# Designing a minibinder for a Thermocladium DUF3194 protein

The starting design is an 83-residue minibinder that lies along both edges of a β-sheet in its target, a DUF3194 domain-containing protein from Thermocladium. Its third and fourth strands each pair with a target strand, while their side chains and the binder's helix reach the target's helices.

Target: MVPLGQERPPAEAELSRIIEIASKATADFIVSKVPRDFLEGFNVNIEVMDPQSLLISVDVDVEVTDGDAKSLADEASQYCLNILDSLISMHLRGQLDGRSDSEIIGSIQEESRGSGGSSPKP

Starting design: QERVFVPVYRRIIRVRESANGLARIFGVETTEEIIILGDSIRIRYRIRIIIAFKGSSSSSSAISFNISLEEYYRSKKEEEEEQ

This is the structural model for those sequences.
Amino acid sequence: MVPLGQERPPAEAELSRIIEIASKATADFIVSKVPRDFLEGFNVNIEVMDPQSLLISVDVDVEVTDGDAKSLADEASQYCLNILDSLISMHLRGQLDGRSDSEIIGSIQEESRGSGGSSPKP
Amino acid sequence: QERVFVPVYRRIIRVRESANGLARIFGVETTEEIIILGDSIRIRYRIRIIIAFKGSSSSSSAISFNISLEEYYRSKKEEEEEQ
């Protein structure tokens, strides 16, 4: 509960933090899924196209020398969407302040597993 | 040696709610490219998802964040050096 007149972080800064967390978590996911020698490149771009309506573009681009690029990109994008969904939910409830990015990601992954979603524990 | 690009465009428009009921997917676009470099083959796959989350923000500025493989390993090297 926040007292009247207490400052919250600017919405722009918190949204920026959210997409940064989601992007980095997605990058970690991609790197964890294929041997380093097979991964030629990737790019994860998350854009808040309209902050007022929370319209977001997620762009996942992977390049591999061997393996299934489509499955990798599909899985990474789904992982990214799940992270964003949780982060935005936490943002709307004011639950991001005072927690490290690692703590936030850890809690999301634990909650995902408990709800029947499939995600390995940290 | 020549690069050969075989783009395959697929647009899938779906409307579904997220697990938390906070989001709707408006569009998914995919592109696949096969890149031939001599004896080597590279497969590139790109997926773009347009999604709207329920709620609103007071921010009026569009923002973005981008991370590539090179940036990822640069940041990991910096973290290791801080130990």
């Amino acid at each position: 509960m926040v007292p009247l007149g207490q400052e919250r972080p600017p919405a722009e800064a918190e949204l920026s933090r959210i997409i940064e967390i989601a992007s980095k978590a997605t990058a970690d996911f991609i790197v964890s899924k294929v041997p380093r020698d097979f991964l030629e490149g990737f790019n994860v771009n998350i854009e808040v196209m309209d902050p007022q309506s929370l319209l977001i573009s997620v762009d996942v681009d992977v390049e591999v020398t061997d393996g299934d690029a489509k499955s990798l990109a599909d899985e990474a994008s789904q992982y990214c969407l799940n992270i964003l969904d949780s982060l935005i939910s936490m943002h709307l409830r004011g639950q991001l302040d005072g927690r490290s990015d690692s703590e936030i990601i850890g809690s999301i992954q634990e909650e995902s597993r408990g709800s029947g979603g499939s995600s390995p524990k940290p | 040696q020549e690069r050969v690009f075989v783009p395959v465009y697929r647009r899938i428009i779906r409307v579904r709610e997220s697990a938390n009921g906070l989001a709707r997917i408006f569009g998914v676009e995919t592109t696949e490219e096969i890149i031939i470099l001599g004896d080597s083959i590279r497969i590139r796959y790109r997926i773009r998802i347009i999604i709207a989350f329920k709620g609103s923000s007071s921010s009026s500025s569009a923002i973005s964040f981008n991370i590539s493989l090179e940036e990822y390993y640069r940041s990991k090297k910096e973290e290791e050096e801080e130990q």

Every structure and effect described here is computed, not measured. Substitutions are always in the binder, and the residues they touch belong to the target. Each design is compared with the baseline, the best so far, and its substitutions carry forward only if it wins.

## 1. N20->L, S59->R, Y72->V

Loop residues N20 and S59 touch target D85 and A11/E12, respectively. Helical Y72 covers A27, V31 and F42 and hydrogen-bonds to D28. How do these substitutions change predicted affinity?

Prediction: They lower it sharply. V72 reaches only F42, and both loop positions barely make contact. Losing tyrosine's broad ring is a plausible cause.

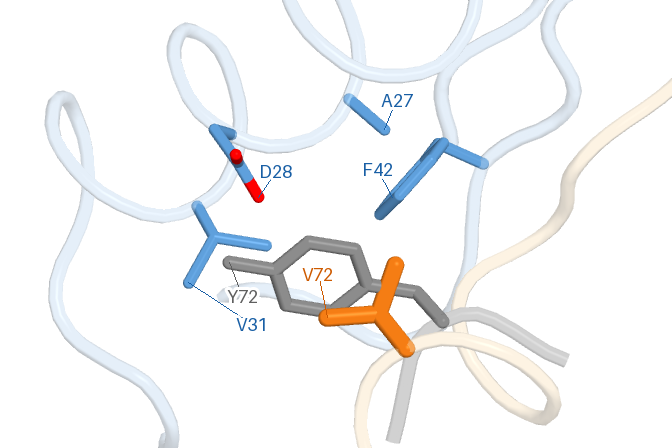
Y72->V near target A27, D28, V31 and F42, with the old side chain gray, the new one orange and target residues blue. Only one of the repeated predictions is pictured each time, with dashes for its possible hydrogen bonds; the text follows the consensus of the predictions, so the two can differ.

## 2. I25->T, N66->Y, K76->Y

I25 grazes target L81, strand residue N66 hydrogen-bonds to N43 and N45, and helical K76 forms a salt bridge with D28. Should this variant bind less or more avidly?

Prediction: Much less avidly. Y66 keeps only the hydrogen bond to N43, while T25 and Y76 find no steady partner. The lost polar pairings may matter.

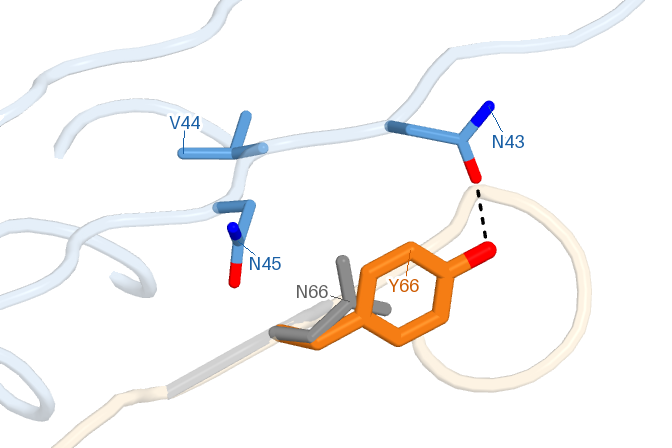
N66->Y beside target N43, V44 and N45.

## 3. L22->Q, I43->T, L69->M

Loop residue L22 touches target S89. I43 pairs with V64 and touches A69, while helical L69 rests on L39, G41 and F42. What would you expect?

Prediction: Stronger binding, making this the baseline. Q22 barely touches the target, and M69 keeps leucine's contacts. T43 adds a hydrogen bond to the G67 backbone, and binder I41 now pairs with D66. Extended strand pairing may explain the gain.

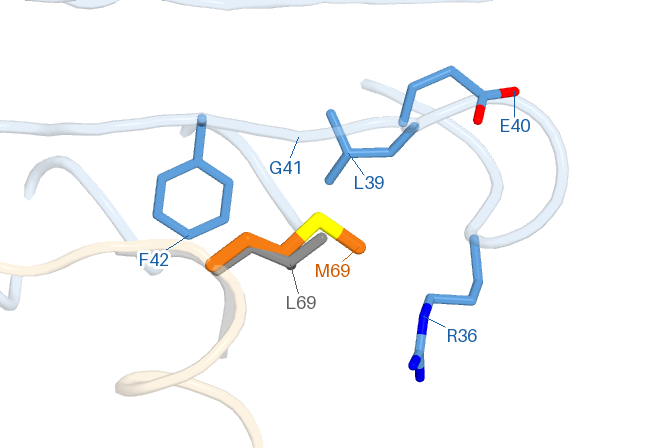
L69->M among target R36, L39, E40, G41 and F42.

## 4. N20->L, F53->P, S60->A

N20 now has no steady contact, and S60 grazes target P51 and Q52. F53, on the third strand, pairs with L54 and nestles against I56, L84, D85 and I88. Claim: this variant is predicted to bind better. Agree?

Prediction: Disagree; it binds worse. L20 reaches I88, but P53 touches only S53. Proline lacks both a backbone NH and an aromatic ring, probably costing pairing and packing together.

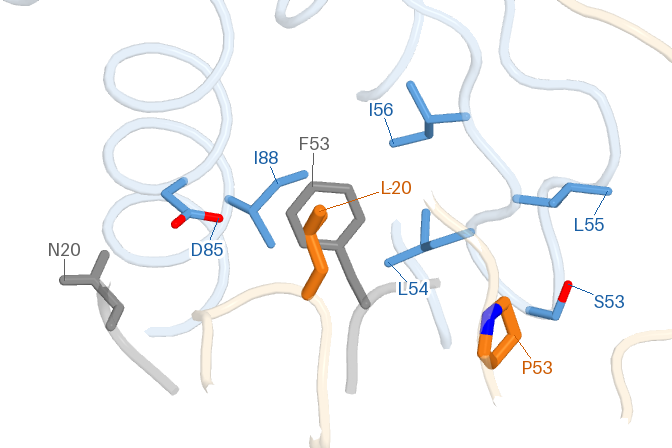
F53->P and N20->L near target L54, I56, D85 and I88, with the old binder overlaid on the new pose.

## 5. R48->H, G55->W, F65->D

R48 touches target D59, and loop residue G55 grazes the Q52–L54 stretch. F65, on the fourth strand, lies across I19, E20 and S23. Is predicted binding lower or higher?

Prediction: Far lower. H48 bonds to S57, and W55 reaches a largely hydrophobic patch at L15, I18, L54, I88 and H91. However, D65 puts negative charge beside E20, which may outweigh those gains.

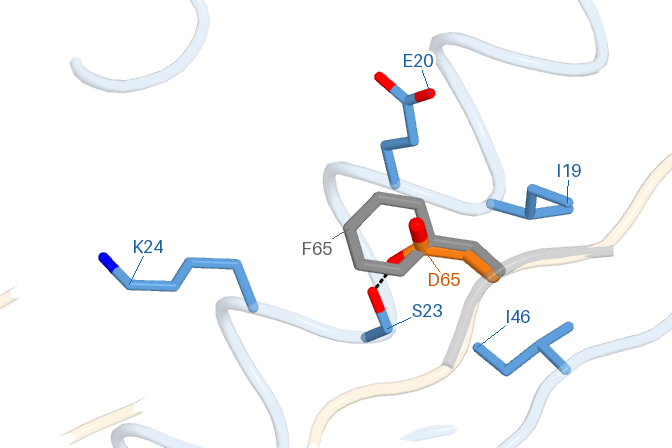
F65->D near target I19, E20 and S23.

## 6. N20->Y, R46->Q, S56->T

Loop residues N20 and S56 make little contact, while strand residue R46 forms a salt bridge with target D59. What happens to predicted affinity?

Prediction: It falls. Y20 reaches I88 and L92, but Q46 offers D59 only a neutral hydrogen bond. This acidic strand may prefer a positive partner.

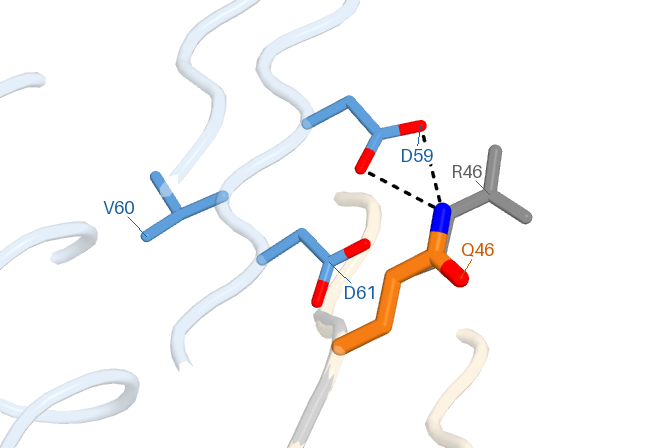
R46->Q beside target D59, V60 and D61.

## 7. I47->K, I51->F, Y72->V

On the third strand, I47 touches target A73, and I51 touches I56 and L81. Y72 spans A27, D28, V31 and F42. Should binding be less or more avid?

Prediction: Far less avid. K47 forms a salt bridge with D74 and F51 adds V58 and L84, yet V72 again keeps only F42. Shrinking position 72 is a recurring suspect.

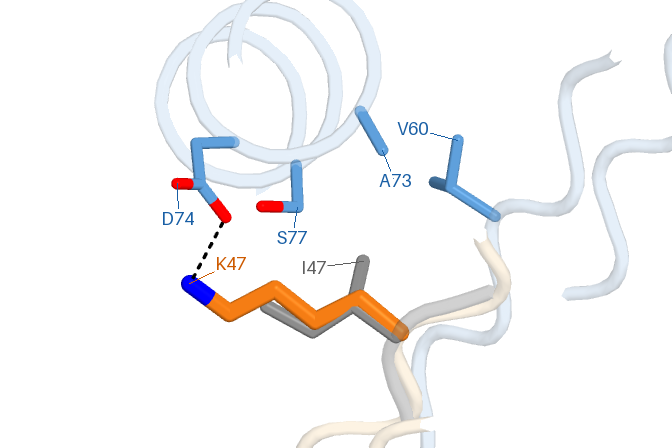
I47->K near target V60, A73, D74 and S77.

## 8. A19->V, R42->S, A52->I

A19 has no steady contact, and A52 grazes target S53–L55. Strand residue R42 forms salt bridges with E40 and E63. What would you expect here?

Prediction: Much weaker binding. I52 settles against S53 and L55, but S42 trades both bridges for a hydrogen bond to T65, likely a poor exchange.

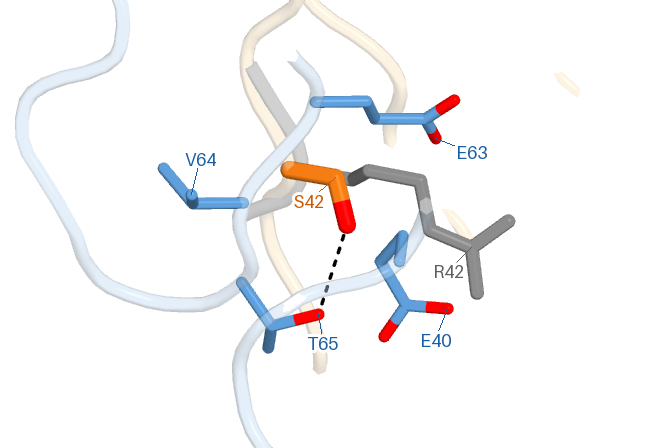
R42->S near target E40, E63 and T65.

## 9. R42->K, Y45->M, Y72->A

R42 bridges target E40 and E63, strand residue Y45 rests on A69, K70 and A73, and Y72 covers the patch around V31. Claim: predicted binding improves. Agree?

Prediction: Disagree; it is far worse. M45 keeps tyrosine's partners, but K42 bridges only E63, and A72 barely reaches the target. Either loss could be responsible.

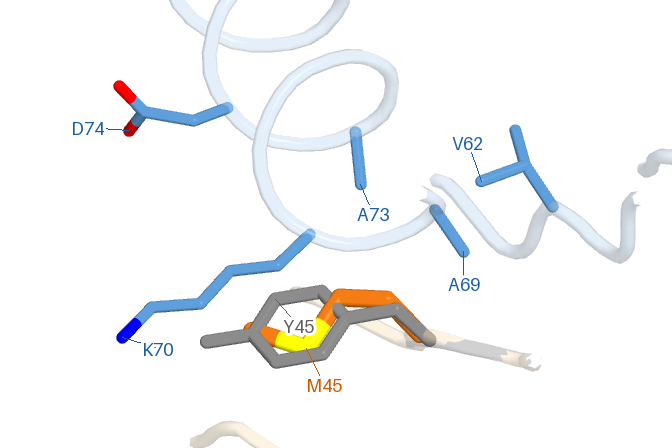
Y45->M against target A69, K70 and A73.

## 10. R44->D, A52->E, F53->L

R44 forms a salt bridge with target D61, A52 grazes S53–L55, and F53 fills the space around I56, L84 and I88. Is predicted binding lower or higher?

Prediction: Lower. E52 adds little, D44 faces like charges at D61 and E63, and L53 loses L84 and D85. Repulsion and thinner packing may both contribute.

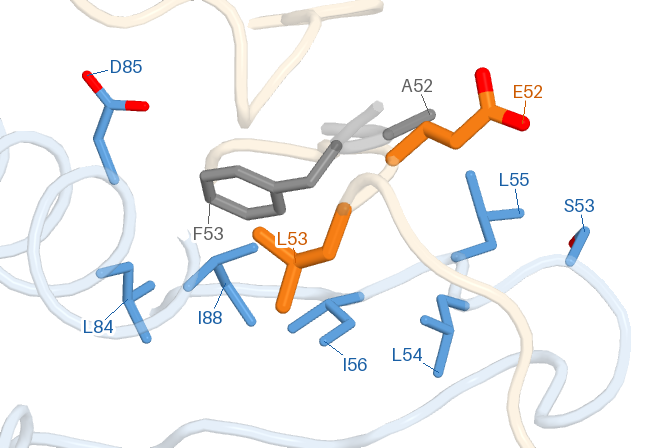
F53->L and A52->E near target L54, I56, L84, D85 and I88.

## 11. R42->H, A62->L, F65->Y

R42 bridges target E40 and E63, loop residue A62 grazes V48, M49 and P51, and F65 covers I19, E20 and S23. How does predicted affinity change?

Prediction: It drops steeply. Y65 keeps the same partners and L62 barely makes contact. H42, usually uncharged, loses both salt bridges and is the likeliest cause.

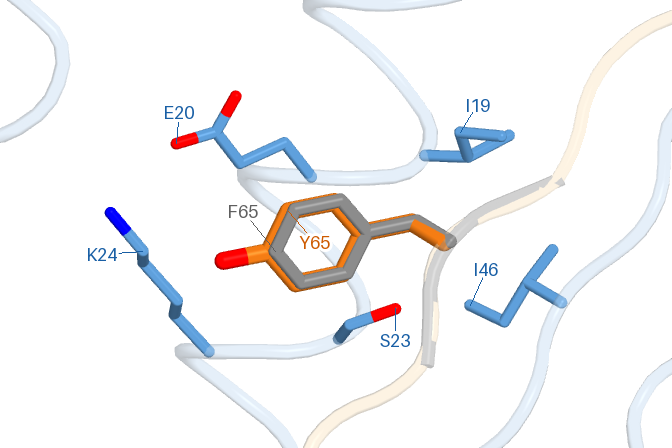
F65->Y against target I19, E20 and S23.

## 12. I51->L, S59->P, I63->L

I51 touches target I56 and L81, and S59 touches A11 and E12. I63, on the fourth strand, meets L15, S16, I19 and V48. Should this variant bind less or more avidly?

Prediction: Less avidly. L51 keeps its partners, P59 shifts to P51, and L63 gains E12 but loses S16 and I19. Isoleucine's β-branched shape may suit these strands better.

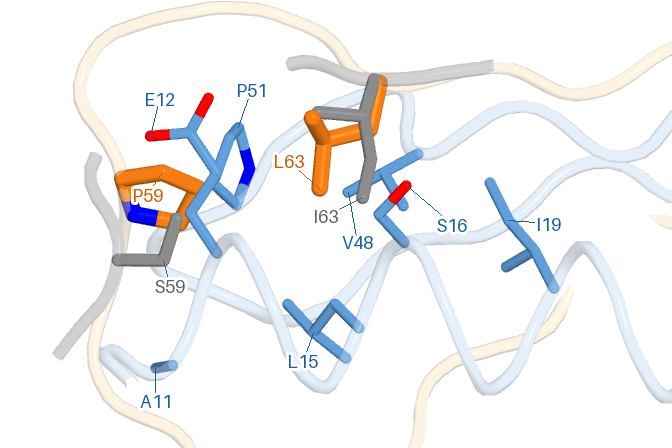
I63->L and S59->P near target E12, L15, I19, V48 and P51.

## 13. R46->F, A52->V, Y73->F

R46 bridges to target D59, A52 grazes S53–L55, and helical Y73 touches V31 and R36. What would you expect?

Prediction: Weaker binding. V52 rests on L55 and F73 keeps its partners. F46 lies over D59 and D61 without balancing their charge, the probable cost.

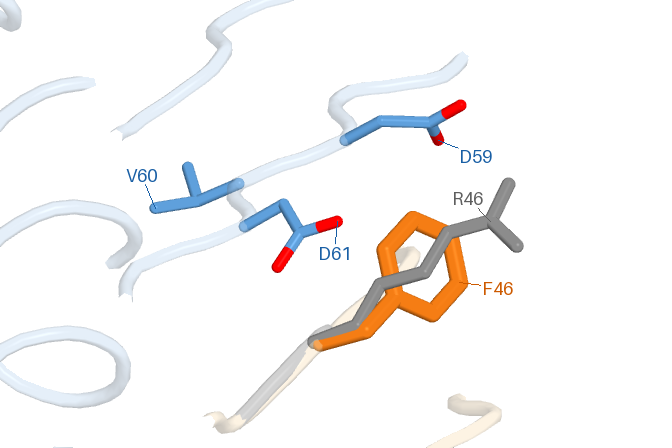
R46->F over target D59, V60 and D61.

## 14. F53->L, G55->D, S59->R

F53 sits among target L54, I56, L84, D85 and I88. G55 grazes Q52–L54, and S59 touches A11 and E12. Claim: this variant is predicted to bind better. Agree?

Prediction: Disagree; it binds far worse. L53 keeps only L54 and I88, while D55 and R59 make almost no contact. Reduced packing and new charges near a hydrophobic patch could both hurt.

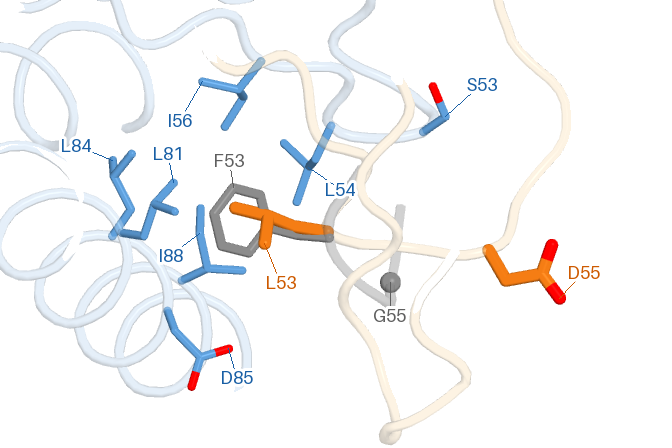
F53->L and G55->D near target L54, I56, L84 and I88.

## 15. A23->R, R44->K, R48->M

Loop residue A23 has no steady contact, R44 bridges to target D61, and R48 touches D59. Is predicted binding lower or higher?

Prediction: Lower. R23 gains a salt bridge with D85, but K44 misses D61 and M48 removes a positive charge near D59. Arginines may suit this strand best.

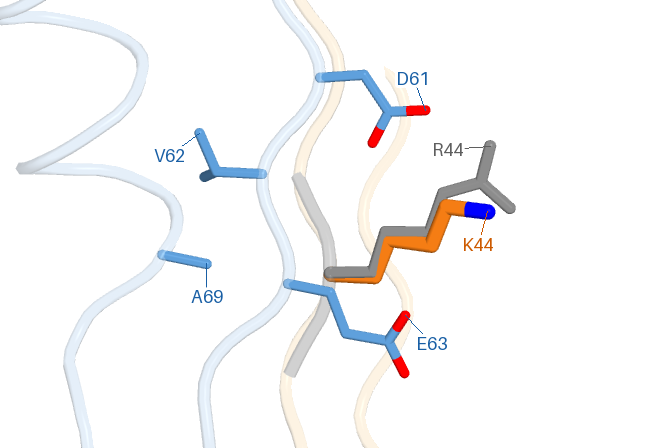
R44->K near target D61 and E63.

## 16. A23->Y, I50->Q, I67->W

A23 has no steady partner. Strand residues I50 and I67 touch target M49/L55 and S23/A27, respectively. How does predicted affinity respond?

Prediction: It falls sharply. Y23 reaches L81 and D85, but polar Q50 loses its hydrophobic packing. W67 shifts toward K24, and its bulk may disturb neighboring binder N66, which loses its bond to N45.

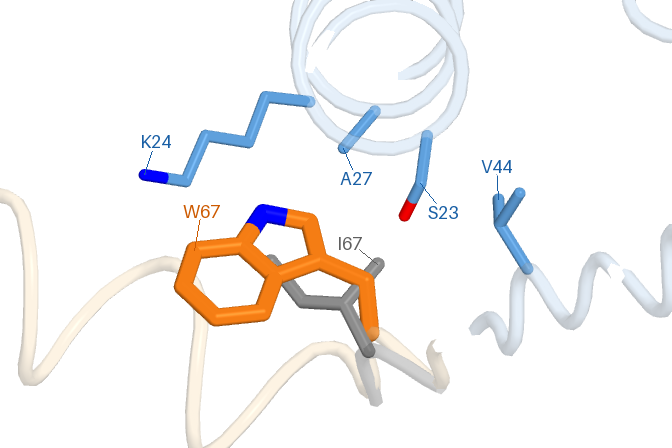
I67->W near target S23, K24, A27 and V44.

## 17. G21->K, S57->F, F65->Y

G21 has no steady contact, loop residue S57 skims target A11, L15, P51, Q52 and L54, and F65 covers I19, E20 and S23. Should binding be less or more avid?

Prediction: More avid, so these substitutions stay. K21 finds no partner and Y65 keeps the old contacts. F57 packs against A11, L15, I18, L54 and H91 and forms a backbone hydrogen bond with P51. Filling this patch is the likeliest explanation, though no design tests it alone.

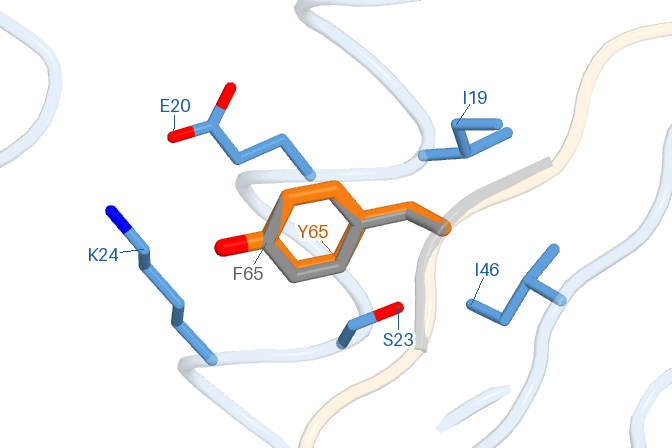
F65->Y beside target I19, E20 and S23.

## What this target wants

Design 17 is the overall best, carrying L22->Q, I43->T, L69->M, G21->K, S57->F and F65->Y. It has a confidently modelled interface and is predicted to bind far better than the start.

Final design: QERVFVPVYRRIIRVRESANKQARIFGVETTEEIIILGDSIRTRYRIRIIIAFKGSFSSSSAISYNISMEEYYRSKKEEEEEQ

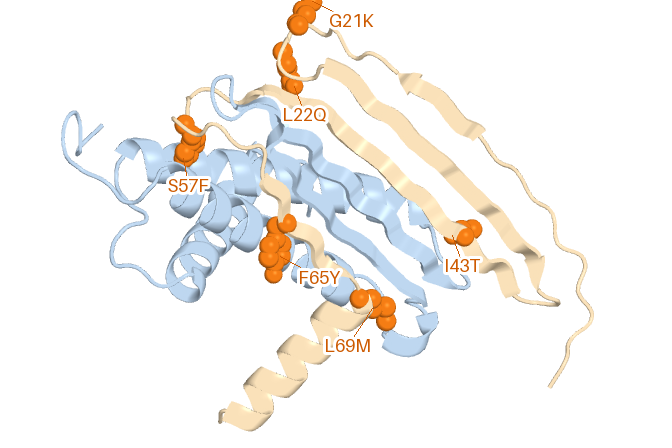
The final complex, with the target pale blue, the binder pale orange and side chains changed from the start as orange spheres.

Substitutions always came in threes, so single-position lessons are inferences. The predictions favor backbone pairing along both sheet edges, through binder positions 41–53 and 63–69. They favor arginines at 42, 44, 46 and 48, facing target E40, E63, D61 and D59, and small polar groups at T43 and N66.

They also favor aromatic binder residues on the target's hydrophobic patches: F53 by L84 and I88, F57 by L15 and I18, phenylalanine or tyrosine at 65 over I19, and Y72 by V31 and F42. Isoleucines at 47, 50, 51, 63 and 67, with M69, complete the packing.

The predictions argue against acids at binder positions 44 or 65, proline at 53, smaller side chains at 53 or 72, and giving up these core contacts for new ones in the loops.